A lysine near the end of a helix, reaching toward two antibody aspartates, marks this site on RecQ-mediated genome instability protein 1 (rmi1) from Schizosaccharomyces pombe. Every structure and binding effect here is computed; none is measured.

The target: MNQTTTLSTELTELGVRVQNRWLQSLLDYLAKKHSTGANTTPQLVMQYLVASDIRESTTSEGAAPYIVSEQHNVRIENTMLLQIVRVREIGISIVNQLEYLNDLEELKKLKGQKVIRLVHDESGDEEQNDDDGLTEAQDAVQKGSELKKMCRLILEDSNGQRFWGLERKPIKGIQLSTKLGTKLLVKNVLVRRGVLMLDPNNTTILGGSIEEWDKDYFPKRLIEELKGELSKTKA

The starting antibody Fv: VH: QITLKESGPTLVKPTQTLTLTCTFSGFSLSTYGVGVSWIRQPPGKALEWLASIYWDDDKYNNPSLKSRLTVTKDTSKNQVVLTMTNMDPVDTATYYCAREYSGSRGWEAFDIWGQGTLVTVSS VL: DIQMTQSPSSLSTSVGDRVTITCRASQDISNYLAWYQQKPGKAPKLLIYAASSLQSGVASRFSGSGSGTDFTFTISSLQPEDVATYFCQQYDSYPYTFGQGTKLEIK

Structure prediction before any mutation:
């Protein structure tokens, strides 16, 4: 059994079906290097795979099919490999999310200029409450924590098909700052009204990103997207 | 945004050692599949690959330049440094650093380049 | 060392014309062939990798084909902004080597 077939079999056992051309390209790349050639492991391949676009690196060929659209109260027992296209916080208003993201950008500017703008205890801002009356957004920025309550995801499989995913219970690593293209393994997921019902028991975060999607996204392009979404809802 | 920028002297004398620094941002040399390379272009001539250094510290030098080249990295500073000994007027060229990546869409050649720095070797 | 031979060395043609540039490797390089565009005073820009894969953000009028030793780069309809020098490069084996370039001009 050649190296490509052995690695493909091992990766399929982990829930990941690689395209042969992608795997061969990776193996050719590694073979010209001093240190890795013939000793490539599935773990090493996974490190490259999580940085890939799974539409290019993986396939559904040979996998049991799954149907999500129009399904209700159906459990998909199969393991699904998915990548995150978008993350949206749906338990906190867009206005508060924008406040949080703008405050993060202001904090970065102040650190970059070696000037710390104190949040004054007097209400120097017309909308600023007293310092002891922080909003959820202000509290998260002050604590250096993520602003999070409940995320909805746009997820994509190896065929480019997209699904809604709803975070039923908090999943560590899923927040507004989660990198676009982050890989997930989802197993035994309940489907309600065509939506994948995600929780920590059915979702494993593999990590990674898609560089072309994620560059300069958080927080600047996210702010622009949320402003556009807010404009649509004000009508 | 991913950027690379070359810095160092623009004029060196024959026999001197050239040291060029590539400072990059928007990616890390600790990321699997990432490498940074040095390429030069004499005025009006073809590009010539000089050296590469990768995330796993593998290094490759153009054998036509033998032991004249040393490439090192400082991942914490996002820097790669080329040292080239015994400079000669024929080494007058624009020197580029560029990224090589085996990532989101497979093995891409040099996907992002610095602006280049002209190095003149004359007395 | 793998020698990369480009043809032609220069080319002058009209806006809207189809442009074809060829590149030959002295030995089999599979599909590990890239095409770059370089404008005067600027760094090269990657257009095509893996012989035929279009880099992100590159116009669809650019294309590449070939495998093994013979490779072709095509601009389907030449635009004024395409005036540049074009290089092929093999990245199959060290040392990585480049073609001498094709200077493209508009009549």
């Amino acid at each position: 059994m050649n190296q490509t077939t052995t690695l493909s079999t091992e990766l399929t056992e982990l829930g990941v079906r690689v395209q042969n051309r992608w795997l061969q390209s990776l193996l050719d790349y590694l073979a010209k290097k001093h240190s890795t050639g013939a000793n490539t492991t599935p773990q090493l391949v996974m490190q490259y795979l999580v940085a890939s676009d799974i539409r290019e690196s993986t396939t559904s060929e040979g996998a049991a099919p799954y149907i999500v659209s129009e399904q209700h109260n159906v459990r998909i027992e199969n393991t699904m490999l998915l990548q995150i296209v978008r993350v949206r916080e749906i338990g906190i208003s867009i206005v508060n999310q924008l406040e949080y993201l703008n405050d993060l950008e202001e904090l970065k500017k102040l650190k970059g200029q070696k000037v710390i703008r104190l949040v004054h205890d007097e209400s120097g801002d017309e909308e600023q409450n007293d310092d002891d009356g922080l909003t959820e957004a202000q509290d998260a920025v002050q604590k250096g924590s993520e602003l999070k309550k409940m995320c909805r995801l746009i997820l994509e499989d190896s065929n480019g098909q997209r699904f809604w995913g709803l975070e039923r219970k908090p999943i560590k690593g899923i927040q507004l700052s989660t990198k676009l293209g982050t890989k997930l393994l989802v197993k035994n997921v309940l489907v309600r009204r065509g939506v994948l019902m995600l929780d920590p028991n059915n979702t494993t975060i593999l990590g990674g990103s898609i560089e072309e999607w994620d560059k300069d996204y958080f927080p600047k392009r996210l702010i622009e997207e949320l402003k556009g979404e807010l404009s649509k809802t004000k009508a | 945004q991913i950027t690379l920028k070359e810095s160092g002297p623009t004029l060196v004398k024959p026999t001197q050692t050239l040291t060029l620094t590539c400072t990059f941002s928007g990616f890390s040399l600790s990321t699997y599949g990432v490498g940074v390379s040095w390429i030069r272009q004499p005025p009006g001539k073809a590009l010539e690959w000089l050296a590469s250094i990768y995330w796993d510290d593998d290094k490759y030098n153009n054998p036509s330049l033998k032991s004249r080249l040393t490439v090192t990295k400082d991942t914490s500073k996002n820097q790669v440094v080329l040292t080239m000994t015994n400079m000669d007027p024929v080494d007058t060229a624009t020197y580029y650093c560029a990224r090589e990546y085996s990532g989101s869409r497979g093995w891409e050649a040099f996907d992002i380049w610095g602006q280049g720095t002209l190095v003149t070797v004359s007395s | 060392d793998i020698q990369m031979t480009q043809s032609p060395s220069s080319l002058s043609t009209s806006v809207g014309d189809r442009v074809t540039i060829t590149c030959r490797a002295s030995q089999d390089i599979s599909n590990y062939l890239a095409w770059y565009q370089q404008k005067p005073g600027k760094a090269p820009k990657l257009l095509i990798y893996a012989a035929s894969s279009l880099q992100s953000g590159v116009a669809s009028r650019f294309s590449g084909s070939g495998s093994g030793t013979d490779f072709t780069f095509t601009i389907s309809s030449l635009q004024p902004e395409d005036v540049a020098t074009y290089f092929c490069q093999q990245y199959d084996s060290y040392p990585y080597t480049f073609g001498q370039g094709t200077k493209l001009e508009i009549k």

Binder residues carry H: or L: for the heavy or light chain, target residues have no prefix, and numbering is sequential along each chain. Our lysine is K33. The site also offers K32, the rings of Y29, H34 and Y48, and the acidic pair E211 and E212.

At the start, H:D56 in CDR-H2 forms a salt bridge with K33, and H:S102 in CDR-H3 rests against Y29. If the design acquires H:D56Y/H:S102Y, which way does predicted binding move? Sharply upward, and this mutant becomes the working design. H:Y56 lies against H34, while H:Y102 reaches L26, Y29 and Y48. A ring plausibly fills that hydrophobic patch better than serine, though both substitutions arrive together.

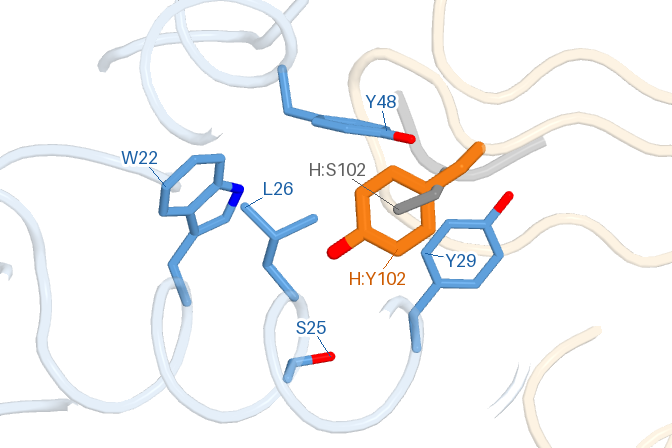
H:S102Y beside target W22, S25, L26, Y29 and Y48, with the old side chain gray, the new one orange and target residues blue. Here and below, any dashes link polar atoms that lie close in one sampled model; some don't hold up in repeat predictions, and the text doesn't count them.

H:S104 in CDR-H3 touches S52 and hydrogen-bonds to E212; L:Y32 in CDR-L1 leans on K32. Is H:S104K/L:Y32H an upgrade or a downgrade? A large predicted downgrade. The binder can no longer be placed reliably, so its new contacts are unknown. Lysine may be too long for the serine's niche, but either substitution could be responsible.

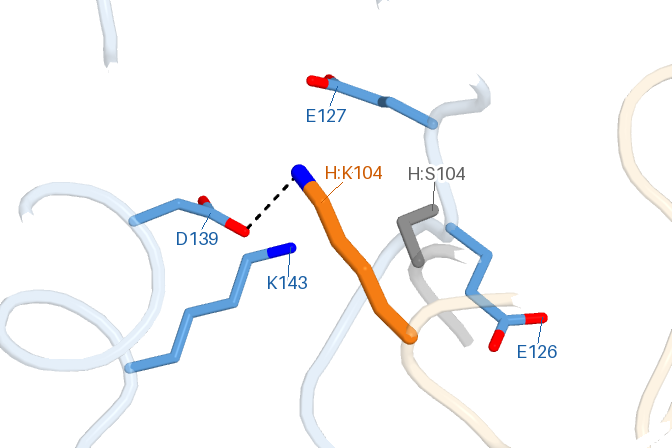
H:S104K, with the old binder laid onto the new pose, and target E126, E127, D139 and K143.

H:Y56 lies against H34, while L:S93 in CDR-L3 has no lasting target contact. What does H:Y56D/L:S93D do to predicted affinity? It leaves it about the same. H:D56 only grazes H34, and L:D93 finds no partner. Since H:Y56 seems dispensable, H:Y102 probably explains the earlier gain.

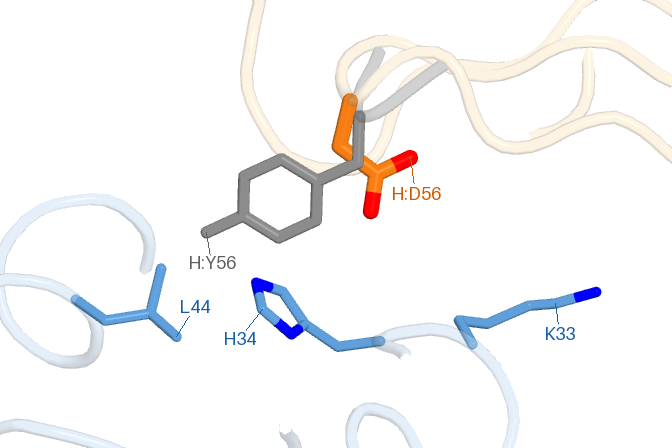
H:Y56D with target K33, H34 and L44.

The working design still has H:Y56 on H34, and H:S52 in CDR-H2 sits off the target. True or false: H:S52L/H:Y56D would favor binding? False; the prediction hardly changes. H:L52 stays out of contact, and H:D56 regains its salt bridge to K33. Other contacts with that lysine disappear, perhaps cancelling the benefit.

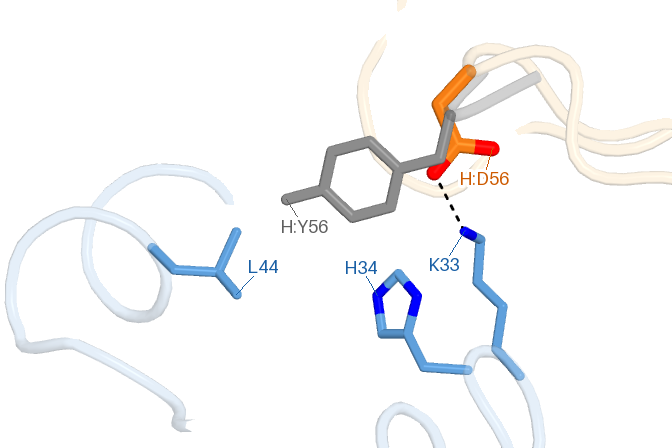
H:Y56D alongside target K33, H34 and L44.

L:Y96 in CDR-L3 hydrogen-bonds to K33, and H:Y56 still touches H34. Will H:Y56D/L:Y96W let the binder engage more strongly? Yes, slightly, in the prediction, and both substitutions carry forward. Neither new residue holds a steady contact, but H:Y102 gains a hydrogen bond to the L26 backbone, and the H:S104 backbone pairs with that of A51. The benefit may come indirectly, from how CDR-H3 settles.

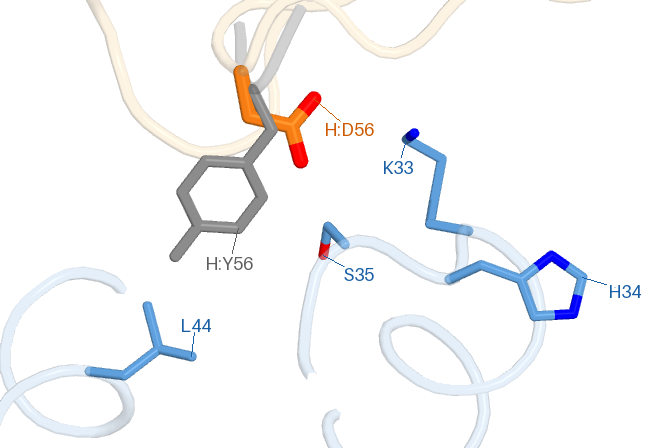
H:Y56D with target K33, H34, S35 and L44.

Neither H:S37 in CDR-H1 nor L:W96 consistently touches the target. Any binding benefit from H:S37H/L:W96Y? No predicted benefit, and no harm. H:H37 remains out of contact. L:Y96 rests on K33 and hydrogen-bonds to it, while the backbone bond between H:S104 and A51 goes, suggesting an even trade.

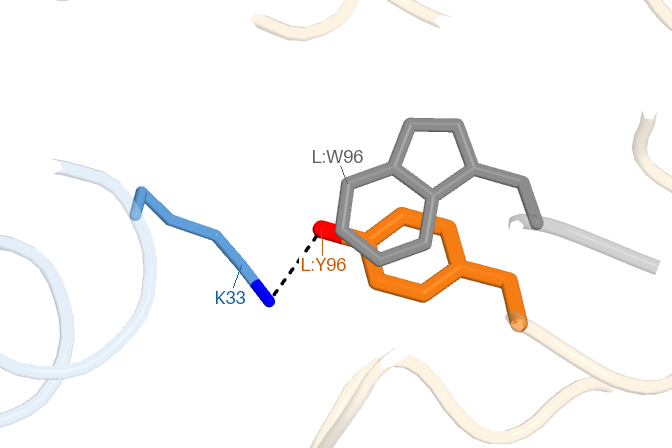
L:W96Y with target K33.

H:Y54 in CDR-H2 lies against K33; L:Y32 touches K32, which forms a salt bridge with L:D92 in CDR-L3. If the working design acquires H:Y54Q/L:Y32H/L:D92Y, which way does modelled binding move? Downward. The pose shifts: H:Q54 merely brushes Y29 and K32, both new light-chain rings meet D28, and H:Y32 loses L44 and Q47. Giving up an acid and two tyrosines around the lysines probably costs more than the new contacts return.

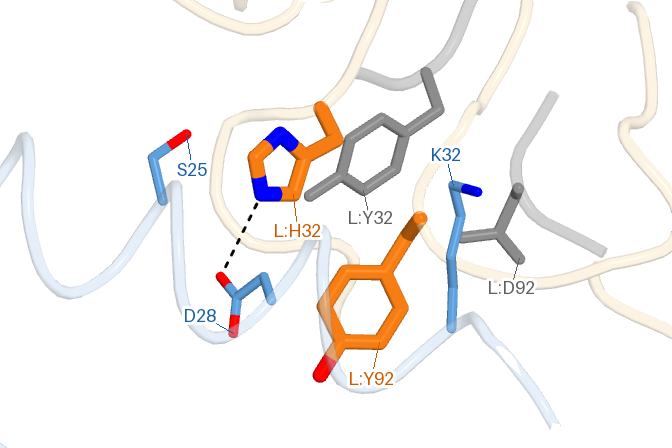
L:Y32H/L:D92Y with target S25, D28 and K32.

H:R105 in CDR-H3 forms a salt bridge with E212, while L:W96 has no steady partner. Is H:R105K/L:W96Y an upgrade or a downgrade? Neither; the prediction is a sideways move. H:K105 touches E212 without the salt bridge, and L:Y96 recovers its hydrogen bond to K33. One may offset the other.

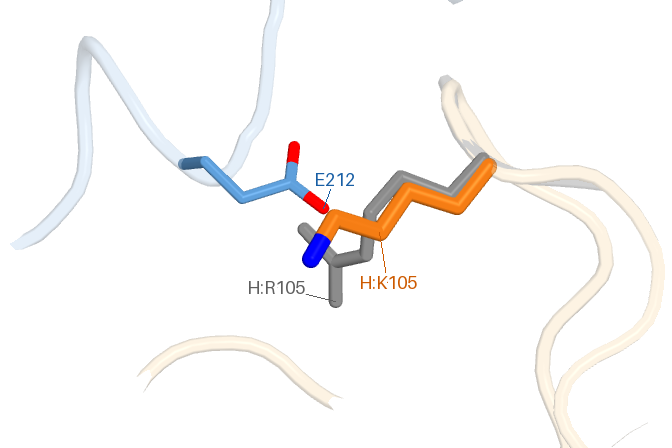
H:R105K with target E212.

H:W55 in CDR-H2 rests on Y48, whereas H:E108 in CDR-H3 and L:W96 lack steady contacts. What does H:W55Y/H:E108Y/L:W96Y do to predicted affinity? It raises it, giving a new working design. H:Y55 lies against H34 and hydrogen-bonds to Y48, H:Y108 bonds to E212, and L:Y96 bonds to K33. Replacing an acid near E212 with a hydrogen-bond donor makes chemical sense. Earlier mutants restoring L:Y96 are neutral, which points toward the heavy-chain substitutions without separating them.

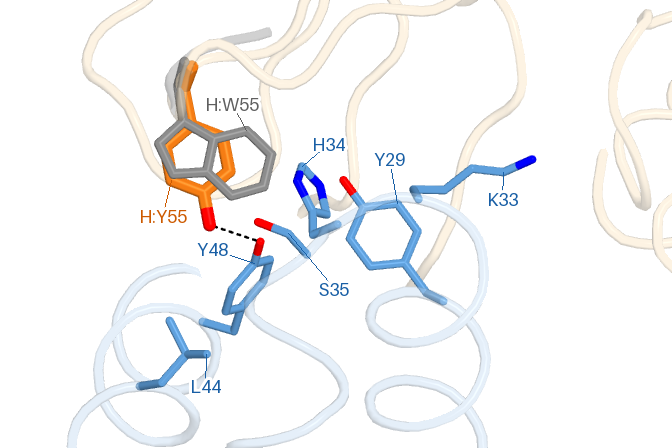
H:W55Y among target Y29, K33, H34, S35, L44 and Y48.

H:Y60 in CDR-H2 leans on K33 and hydrogen-bonds to its backbone. True or false: H:Y60D would favor binding? False; computed binding is essentially unaffected. H:D60 has no lasting contact, but L:Y32 and L:D92 gain contacts with K32, which may compensate.

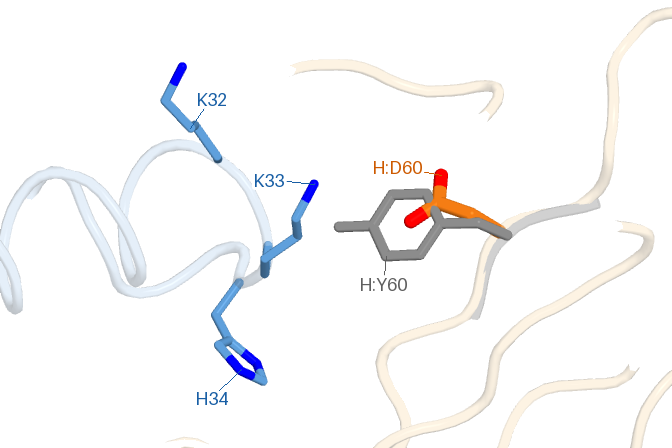
H:Y60D with target K32, K33 and H34.

H:Y55 links H34 and Y48. In CDR-H3, H:G103 grazes A51, and H:R105 grazes E56 and E212. Will H:Y55W/H:G103A/H:R105K let the binder engage more strongly? No, far less strongly, by prediction. H:W55 still bonds to Y48 and H:K105 touches E56, but H:A103 has no steady contact, and H:S104 loses its bonds to D53 and E212. The loop may need a backbone shape that glycine allows, though this mutant does not isolate that substitution.

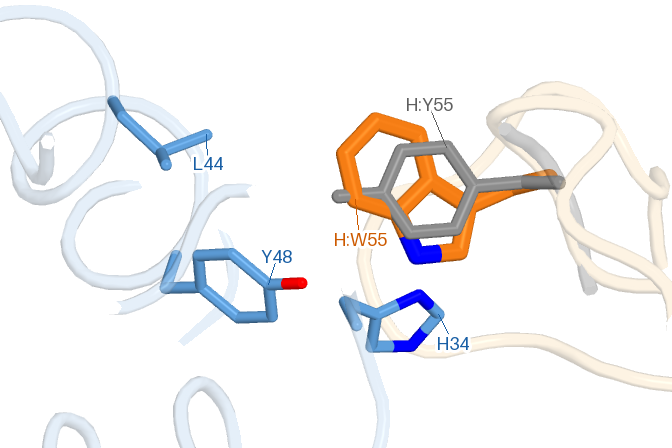
H:Y55W with target H34, L44 and Y48.

Start again from H:Y55 on H34 and Y48, with H:R105 brushing E56 and E212, and L:S30 in CDR-L1 out of contact. Any binding benefit from H:Y55W/H:R105K/L:S30Q? None is predicted, nor any harm. H:W55 rests on H34, and L:Q30 skims D28 and K32. H:K105 forms salt bridges with D53 and E56 but approaches the positive R55. With two substitutions shared with the previous mutant, suspicion there falls more heavily on H:G103A.

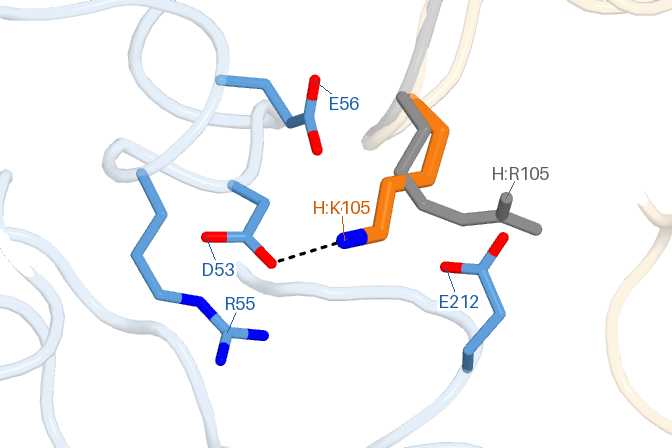
H:R105K with target D53, R55, E56 and E212.

L:A50 in CDR-L2 has no steady partner, and H:Y55 still spans H34 and Y48. If the working design acquires H:Y55W/L:A50E, where does predicted binding go? Probably nowhere. H:W55 lies against Y29, H34 and Y48, while L:E50 just reaches S25. Broader packing may make up for the lost hydrogen bond to Y48.

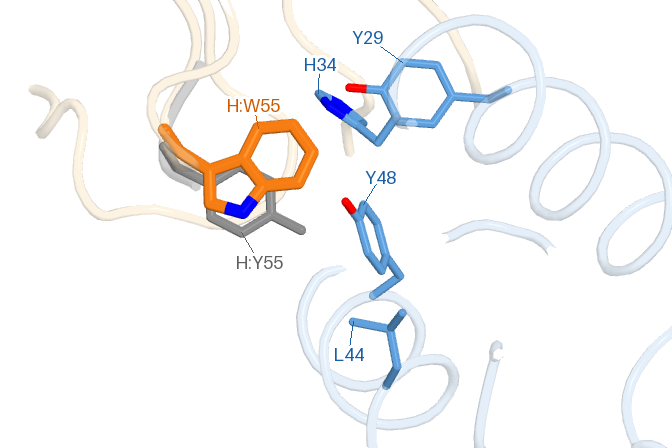
H:Y55W with target Y29, H34, L44 and Y48.

H:S37 and H:S52 both sit off the target, unlike H:Y55 with its hold on H34 and Y48. Is H:S37H/H:S52L/H:Y55W an upgrade or a downgrade? A large predicted downgrade. H:H37 and H:L52 find no target partners, H:W55 only brushes Y29, K33 and Y48, and H:Y54 and H:D56 stop resting on H34. Each substitution also appears in a neutral mutant, so the combination is suspect: two bulkier residues may crowd the antibody's interior and displace CDR-H2.

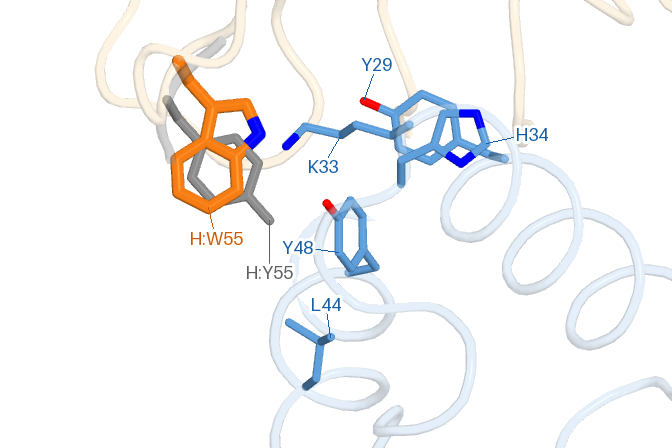
H:Y55W with target Y29, K33, H34, L44 and Y48.

The best design overall is therefore the start plus H:W55Y/H:S102Y/H:E108Y. It is predicted to bind far better than the start, with a confidently modelled interface.

Its sequence: VH: QITLKESGPTLVKPTQTLTLTCTFSGFSLSTYGVGVSWIRQPPGKALEWLASIYYDDDKYNNPSLKSRLTVTKDTSKNQVVLTMTNMDPVDTATYYCAREYYGSRGWYAFDIWGQGTLVTVSS VL: DIQMTQSPSSLSTSVGDRVTITCRASQDISNYLAWYQQKPGKAPKLLIYAASSLQSGVASRFSGSGSGTDFTFTISSLQPEDVATYFCQQYDSYPYTFGQGTKLEIK

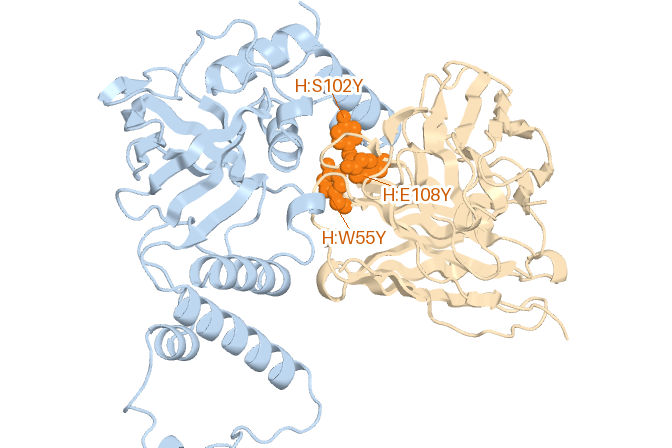
The whole final complex, with the target pale blue, the binder pale orange and the side chains of H:W55Y/H:S102Y/H:E108Y as orange spheres.

So what does this target want? The predictions chiefly favor a tyrosine at H:102, against L26, Y29 and Y48. They also favor an aromatic residue at H:55 near H34 and Y48, together with a neutral hydrogen-bond donor at H:108 facing E212. Around K32, K33 and H34, the favored design keeps rings and acids, including H:Y54, H:D58, H:W107, L:Y32 and L:D92. Elsewhere, H:Y32 covers L44, Q47 and Y48, and H:R99 pairs with E211.

There appears to be latitude at H:56, H:60 and L:96, and for lysine at H:105. Although the warnings all come from combined substitutions, the predictions argue against enlarging H:G103 or H:S104, stripping the two lysines of their partners, or adding bulk at H:37 and H:52 together.